Side-chain changes in a nanobody against a carrier domain-containing protein

The starting design was a 122-residue nanobody, modelled against a largely helical, acidic face of its target, a carrier domain-containing protein. Every structure and effect described here was computed, not measured.

Target sequence, possibly one domain of the protein: MSQEINKHVARAIVELAIFLEFSGDDALNPDAAMQGLEQLASTLQIMDLESKSSLCSQFKSIAIEYSDEQAEFVESLGEALGLIEE

Starting design: QVQLQESGGGLVQPGGSLRLSCAASGFNSRYHVMSWVRQAPGEGREWVSAIGLFRGTPYYADSVKGRFTIARDNVKNTLYLLMDSLKSDDTAVYYCARGSAVTLDLDGLDIWGQGTQVTVSS

Folding the sequences together gives this model.
């Protein structure tokens, strides 16, 4: 049995991921940004399948609040973070 | 089907240049960290370069910094490695590989191409 991921937690993850991916180089060192995304992915990958699925579904829902490249990034974030089981 | 296909390898003299290509199919390479990895005869695999997600931030092993350039063409879904100032030590089979998640480690690479031979010889 899994619980649906709290939507505010999912939103916090999205906002952090956007900060890491889309900050300018003068605001965030690119190496540090990649390391942050890597650590985020590693931690989230420990979740069970149902939690991963819940989170990925919520990413897609949250993506509608964004436009252009950021919307695409958020919509595909589950794949980028390795949360999609193949 | 998810596939990677390398091309562009060949024989080149020291100091020469070569451009490797890696055509990706069955997935969008922009959603993954993509890497070049090489293996010289009798050696283990050595990570060479990677390119990040949407920003396309390039990463390089110290041994190739300043000589190699990684790039990605999102329209063609193709990864490139531009190799300049080639040395005999660069002789290897070069593989293109996909990260299963955000990673710069070899252990996190889940899809590999067949490889293309690069030979640097005087």
């Amino acid at each position: 049995m899994s619980q649906e991921i709290n939507k505010h937690v999912a939103r916090a993850i999205v906002e952090l991921a956007i900060f890491l991916e889309f900050s300018g180089d003068d605001a965030l060192n690119p190496d540090a940004a990649m390391q942050g995304l890597e650590q985020l992915a590693s931690t989230l990958q420990i979740m069970d399948l149902e939690s991963k699925s819940s989170l990925c579904s919520q990413f897609k829902s949250i993506a509608i609040e964004y436009s252009d490249e950021q919307a695409e990034f958020v919509e595909s974030l589950g794949e980028a973070l390795g949360l999609i089981e193949e | 089907q998810v596939q990677l296909q390398e091309s562009g390898g060949g024989l080149v003299q020291p100091g020469g240049s070569l451009r490797l290509s890696c055509a990706a199919s069955g997935f969008n390479s922009r959603y993954h960290v993509m890497s070049w990895v090489r293996q010289a005869p009798g050696e283990g695999r050595e990570w060479v370069s990677a390119i990040g997600l949407f920003r396309g931030t390039p990463y390089y092993a110290d041994s190739v910094k300043g000589r190699f350039t990684i790039a990605r063409d999102n329209v063609k879904n193709t990864l490139y490695l531009l190799m300049d100032s080639l040395k005999s030590d660069d002789t290897a089979v070069y593989y293109c590989a996909r990260g299963s998640a955000v990673t710069l480690d070899l252990d996190g690479l889940d899809i590999w191409g067949q490889g293309t031979q690069v030979t640097v010889s005087s």

Numbering runs sequentially along each chain, not by an antibody scheme. In the binder's CDR1 loop, R30, Y31 and H32 met the target's E69, E72 and E79. In CDR2, F54 lay against the target's F22 and F73, R55 formed a salt bridge with its D25, and T57 and Y59 sat by its P30. In CDR3, V102 rested on the target's M34, L37 and E38 and made a backbone hydrogen bond with its A80. Each variant was made by mutating the working design, meaning the best binder up to that point, and was compared with it.

The first variant combined N28S and L53F. N28 in CDR1 had grazed the target's E72, and L53 in CDR2 its E21, L37, F73 and A80. The prediction was that this pair may well bind less tightly than the starting design, which was retained. The complex could not be modelled reliably, so neither mutation could be singled out.

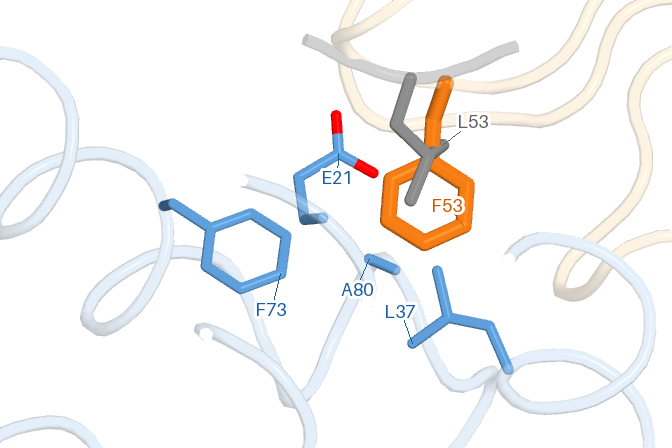
L53F with target E21, L37, F73 and A80, showing the old side chain in gray, the new one in orange and target residues in blue. In every panel, a dashed line is a polar contact in that particular model; the text goes by what most predictions agree on, which may be fewer bonds.

Y31H replaced a CDR1 tyrosine that hydrogen-bonded to the target's E72 and lay against E72, S76 and E79. The predicted consequence for binding was a gain, and Y31H entered the working design. Histidine hydrogen-bonded to both glutamates, and binder N28 gained a bond to E72, although binder T103 lost its bond to target E38. A compact ring with two nitrogens probably suited this acidic patch better.

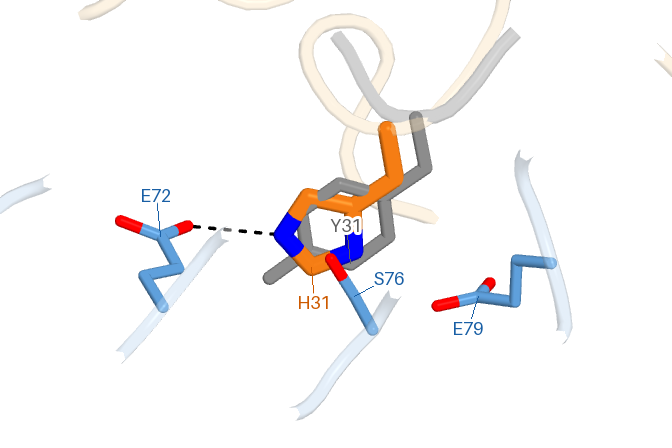
Y31H with target E72, S76 and E79.

G99A and S100G were made together in CDR3, where G99 had no lasting target contact and S100 only brushed the target's E79 and G82. The variant showed improved binding in the model, and both mutations were carried forward. Neither added contacts of its own, but binder H32 settled back against target E79 and binder T103 regained its bond to E38, while some other contacts lapsed. The pair may have adjusted the loop's shape.

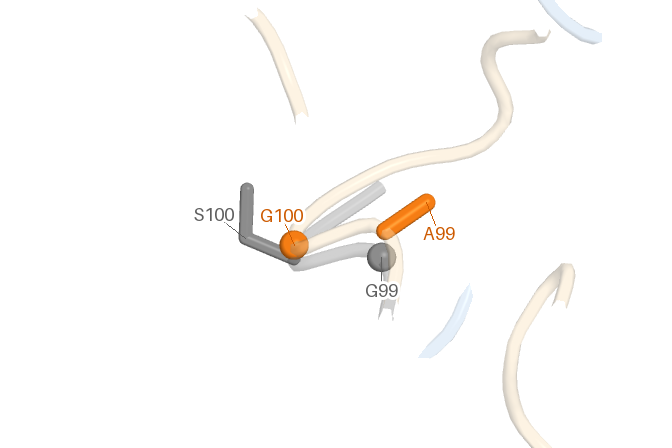
G99A and S100G in the binder.

The next variant paired L53F with L104Y. L53 now rested on the target's E21 and A80, and L104 in CDR3 on its M34. The mutations left the predicted hold on the target far looser and were dropped. Y104 still met M34, while F53 lay against the target's L37, F73 and A80. Binder F54 lost its backbone hydrogen bond to E21, suggesting a displaced CDR2, though this variant could not separate the two mutations.

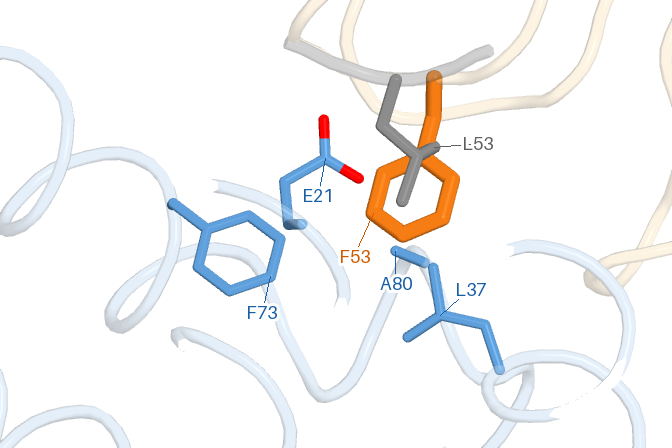
L53F with target E21, L37, F73 and A80.

A101T altered a CDR3 alanine lying loosely beside the target's A41, Q45, A80, L81 and G82. Predicted affinity stayed about level, and alanine was kept. Threonine made a hydrogen bond to Q45, but binder V102 lost its backbone bond and packing with target A80, and binder T103 its bond to E38. The gains and losses seemed to cancel.

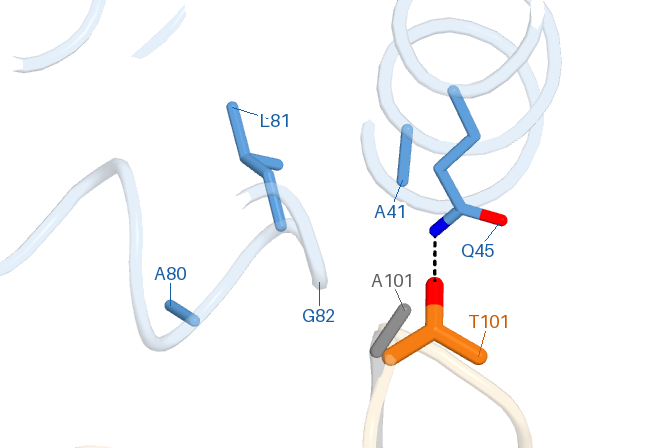
A101T with target A41, Q45, A80, L81 and G82.

L53W put tryptophan in place of the leucine touching the target's E21 and A80. Taken alone, it was predicted to bind far less tightly than the working design and was set aside. The ring reached the target's L37, F73, L77 and A80, but binder F54 lost its backbone bond to E21, and binder V33 left target M34. Accommodating the extra bulk probably pushed neighbouring residues out of position.

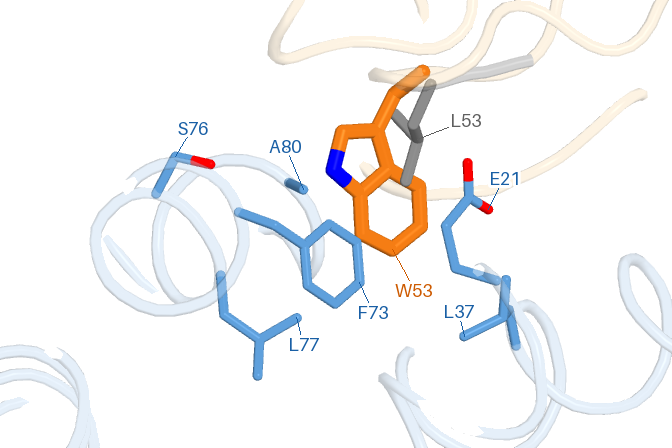
L53W with target E21, L37, F73, S76, L77 and A80.

V102L lengthened the CDR3 valine that sat against the target's L37, E38 and A80 and shared a backbone bond with A80. The computed result was a large loss of binding, so valine stayed. Leucine kept L37 and E38 but lost A80, and neighbouring binder T103 came away from E38. The longer side chain may have lifted the loop off the surface.

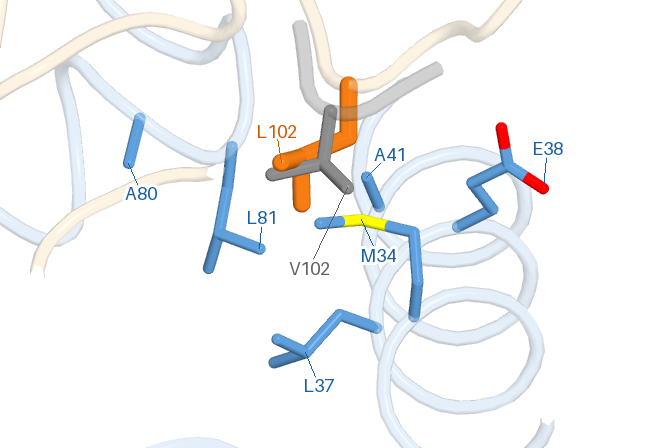
V102L with target M34, L37, E38, A41, A80 and L81.

F54W enlarged the CDR2 ring lying on the target's F22, E72 and F73, at a residue whose backbone bonded to target E21. The variant showed reduced predicted binding and was not kept. Tryptophan preserved all those contacts, while binder V102 lost its packing on target A80. The larger ring may have shifted how the nanobody sat, but the local contacts did not explain the result.

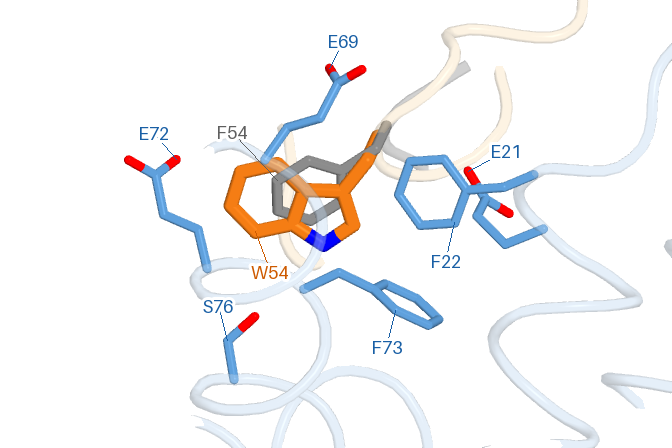
F54W with target E21, F22, E69, E72, F73 and S76.

G100N added a side chain to the CDR3 glycine that skimmed the target's E79 and G82. It left the modelled grip much looser, and glycine remained. Asparagine made the same faint contacts, but binder H31 and H32 no longer pressed on E79, nor binder V102 on target A80. The loop probably benefited from glycine's small size or backbone freedom here.

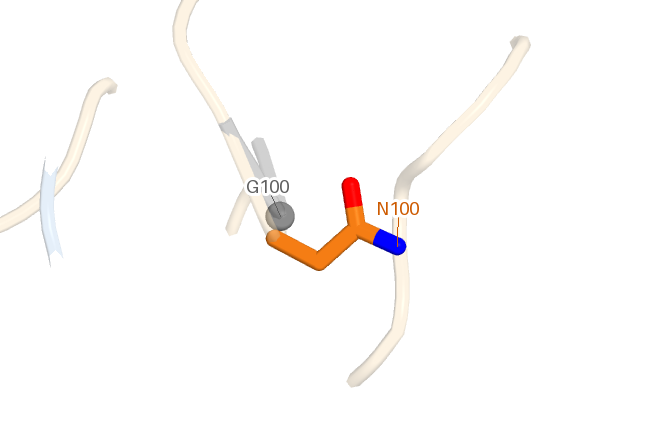
G100N in the binder.

F54N exchanged the ring against the target's F22, E72 and F73 for a small polar amide. Predicted affinity fell, and phenylalanine was retained. Asparagine held on to F22 and the backbone bond to target E21 but lost E72 and F73, while binder H31 lost its hydrogen bonds to the target. Together with F54W, this suggested that a phenyl ring was a good size for the partly aromatic patch.

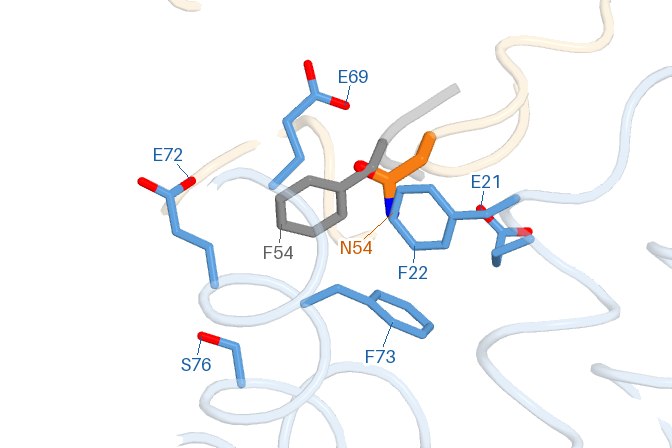
F54N with target E21, F22, E69, E72, F73 and S76.

L53F was then made by itself, replacing the leucine against the target's E21 and A80. On its own, it was expected to bind far less tightly than the working design and was rejected. The ring again met the target's L37, F73 and A80, while binder F54 lost its backbone bond and binder V102 its packing on A80. This mutation, probably through crowding, was enough to account for the earlier paired loss, leaving the effect of L104Y unknown.

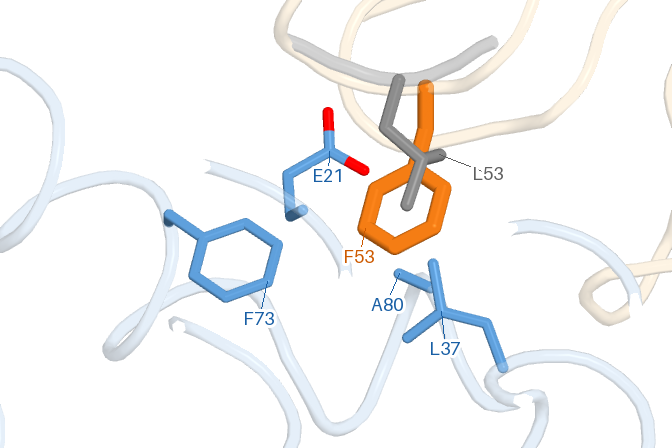
L53F with target E21, L37, F73 and A80.

L53D swapped the same leucine, beside the target's E21 and A80, for a short acidic residue. The predicted effect on complex formation was a loss, and leucine stayed. Aspartate placed a negative charge near E21, which lost both its bond to the backbone of binder F54 and its packing with binder R55. Charge repulsion and the missing hydrophobic contact were the likely causes.

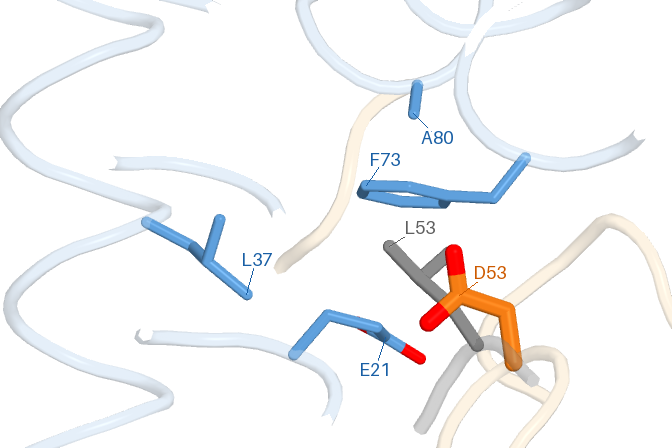
L53D with target E21, L37, F73 and A80.

D107S removed a CDR3 charge that had no persistent contact with the target. The variant showed weaker binding in the model and was discarded. Serine made no stable contact either. Binder V102 traded packing on target A80 for M34, and binder T103 eased off target E38. An indirect effect on loop shape was possible, but the contacts gave no clear cause.

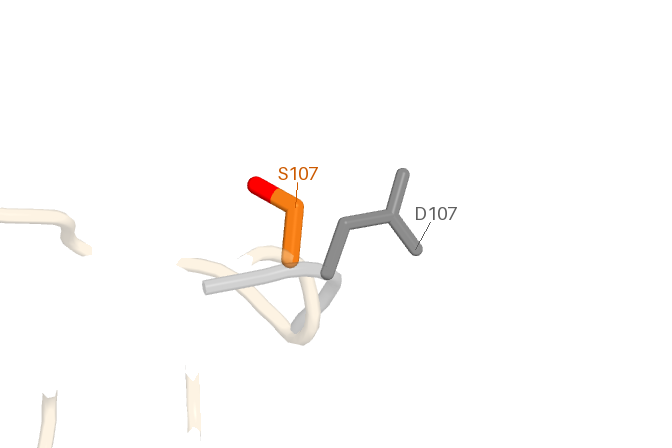
D107S in the binder.

L53E put a longer acid in place of the leucine resting on the target's E21 and A80. It left the predicted hold far looser and was not adopted. Like aspartate, glutamate sat close to E21, which again lost contacts with binder F54 and R55. Repulsion seemed to disrupt the same backbone bond that aromatic bulk had disturbed.

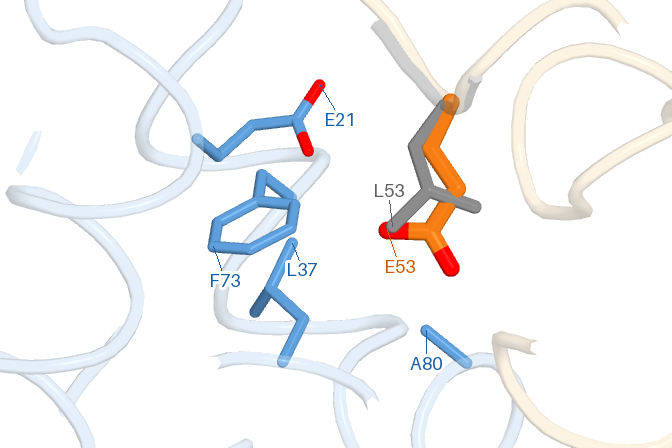
L53E with target E21, L37, F73 and A80.

D105R reversed the charge of a CDR3 aspartate lying near the target's E38. Predicted affinity rose, and D105R joined the working design. Arginine only grazed E38, but binder L104 gained a backbone hydrogen bond to that residue, and binder V102 added packing on target M34. With no salt bridge evident, the benefit probably came from relieving repulsion and letting the loop settle.

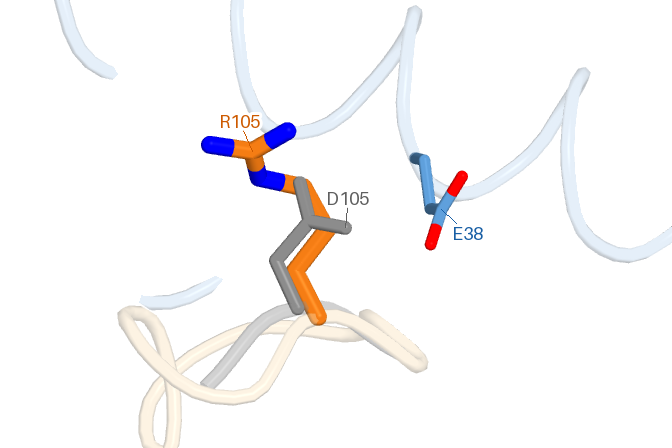
D105R with target E38.

N28G and L104F came together. N28 lightly touched the target's E72, while L104 lay on its M34 and bonded through the backbone to its E38. As a pair, they were predicted to bind much less tightly than the working design, and neither was kept. G28 had no lasting contact, F104 kept M34 but lost the E38 bond, and binder V102 lost its packing on target A80. Crowding in CDR3, added flexibility in CDR1 or both could have been responsible.

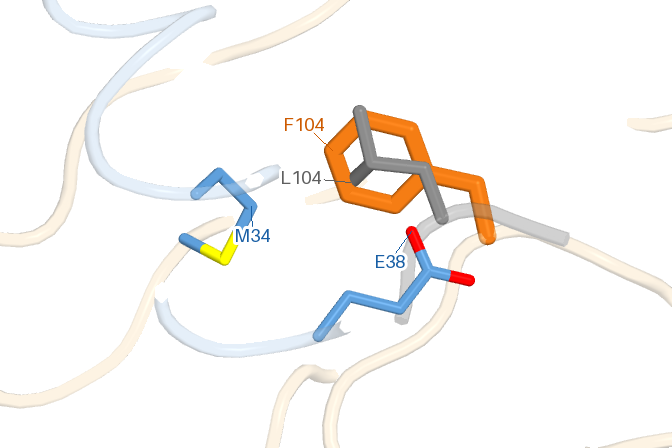
L104F with target M34 and E38.

S29L changed a CDR1 serine that made no sustained contact with the target. It made little difference to computed binding, so serine was retained. Leucine also found no partner, and the only contact lost was the packing of binder Y59 on target P30. This side chain probably lay outside the interface.

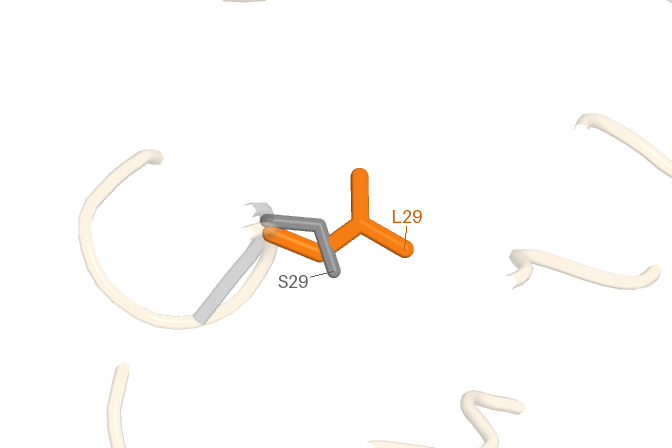
S29L in the binder.

R30H replaced the CDR1 arginine that formed a salt bridge with the target's E72. The variant showed essentially unchanged predicted binding, and arginine stayed. Histidine hydrogen-bonded to E72 and lay against it, apparently making up for the lost salt bridge.

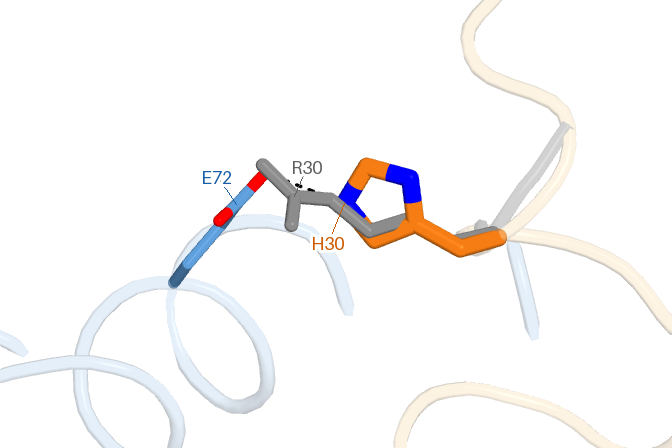
R30H with target E72.

The best design overall carried Y31H, G99A, S100G and D105R. Its interface was modelled with confidence, and it was predicted to bind far better than the starting design.

Final design: QVQLQESGGGLVQPGGSLRLSCAASGFNSRHHVMSWVRQAPGEGREWVSAIGLFRGTPYYADSVKGRFTIARDNVKNTLYLLMDSLKSDDTAVYYCARAGAVTLRLDGLDIWGQGTQVTVSS

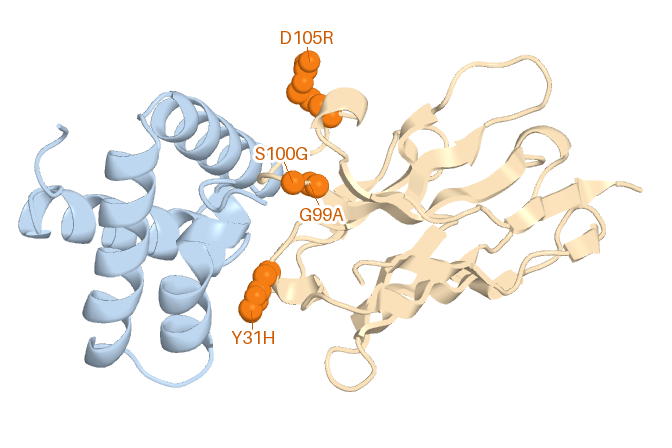
The whole final complex, with the target in pale blue, the binder in pale orange and side chains that differ from the start as orange spheres.

Against this target, the predictions favor a binder that meets acidic residues with hydrogen-bond donors or positive charge. In CDR1, that means arginine or histidine at 30 and histidines at 31 and 32, facing the target's E72 and E79. Near the target's E38, arginine at binder position 105 is preferred to aspartate. Binder V33, R55, T57, Y59 and T103 also carry the modelled interface, though no alternatives were tried there.

At the hydrophobic positions, the predictions favor fit over size: leucine at binder position 53, phenylalanine at 54 and valine at 102, with the A99 and G100 pair and L104 retained in CDR3. This combination preserves the backbone hydrogen bonds to the target's E21, E38 and A80. The changes to avoid are aromatic or acidic residues at 53, tryptophan or asparagine at 54, asparagine at 100, leucine at 102 and serine at 107. A larger side chain can touch more of the target and still lower predicted affinity, so what its neighbours lose deserves as much attention as what it gains.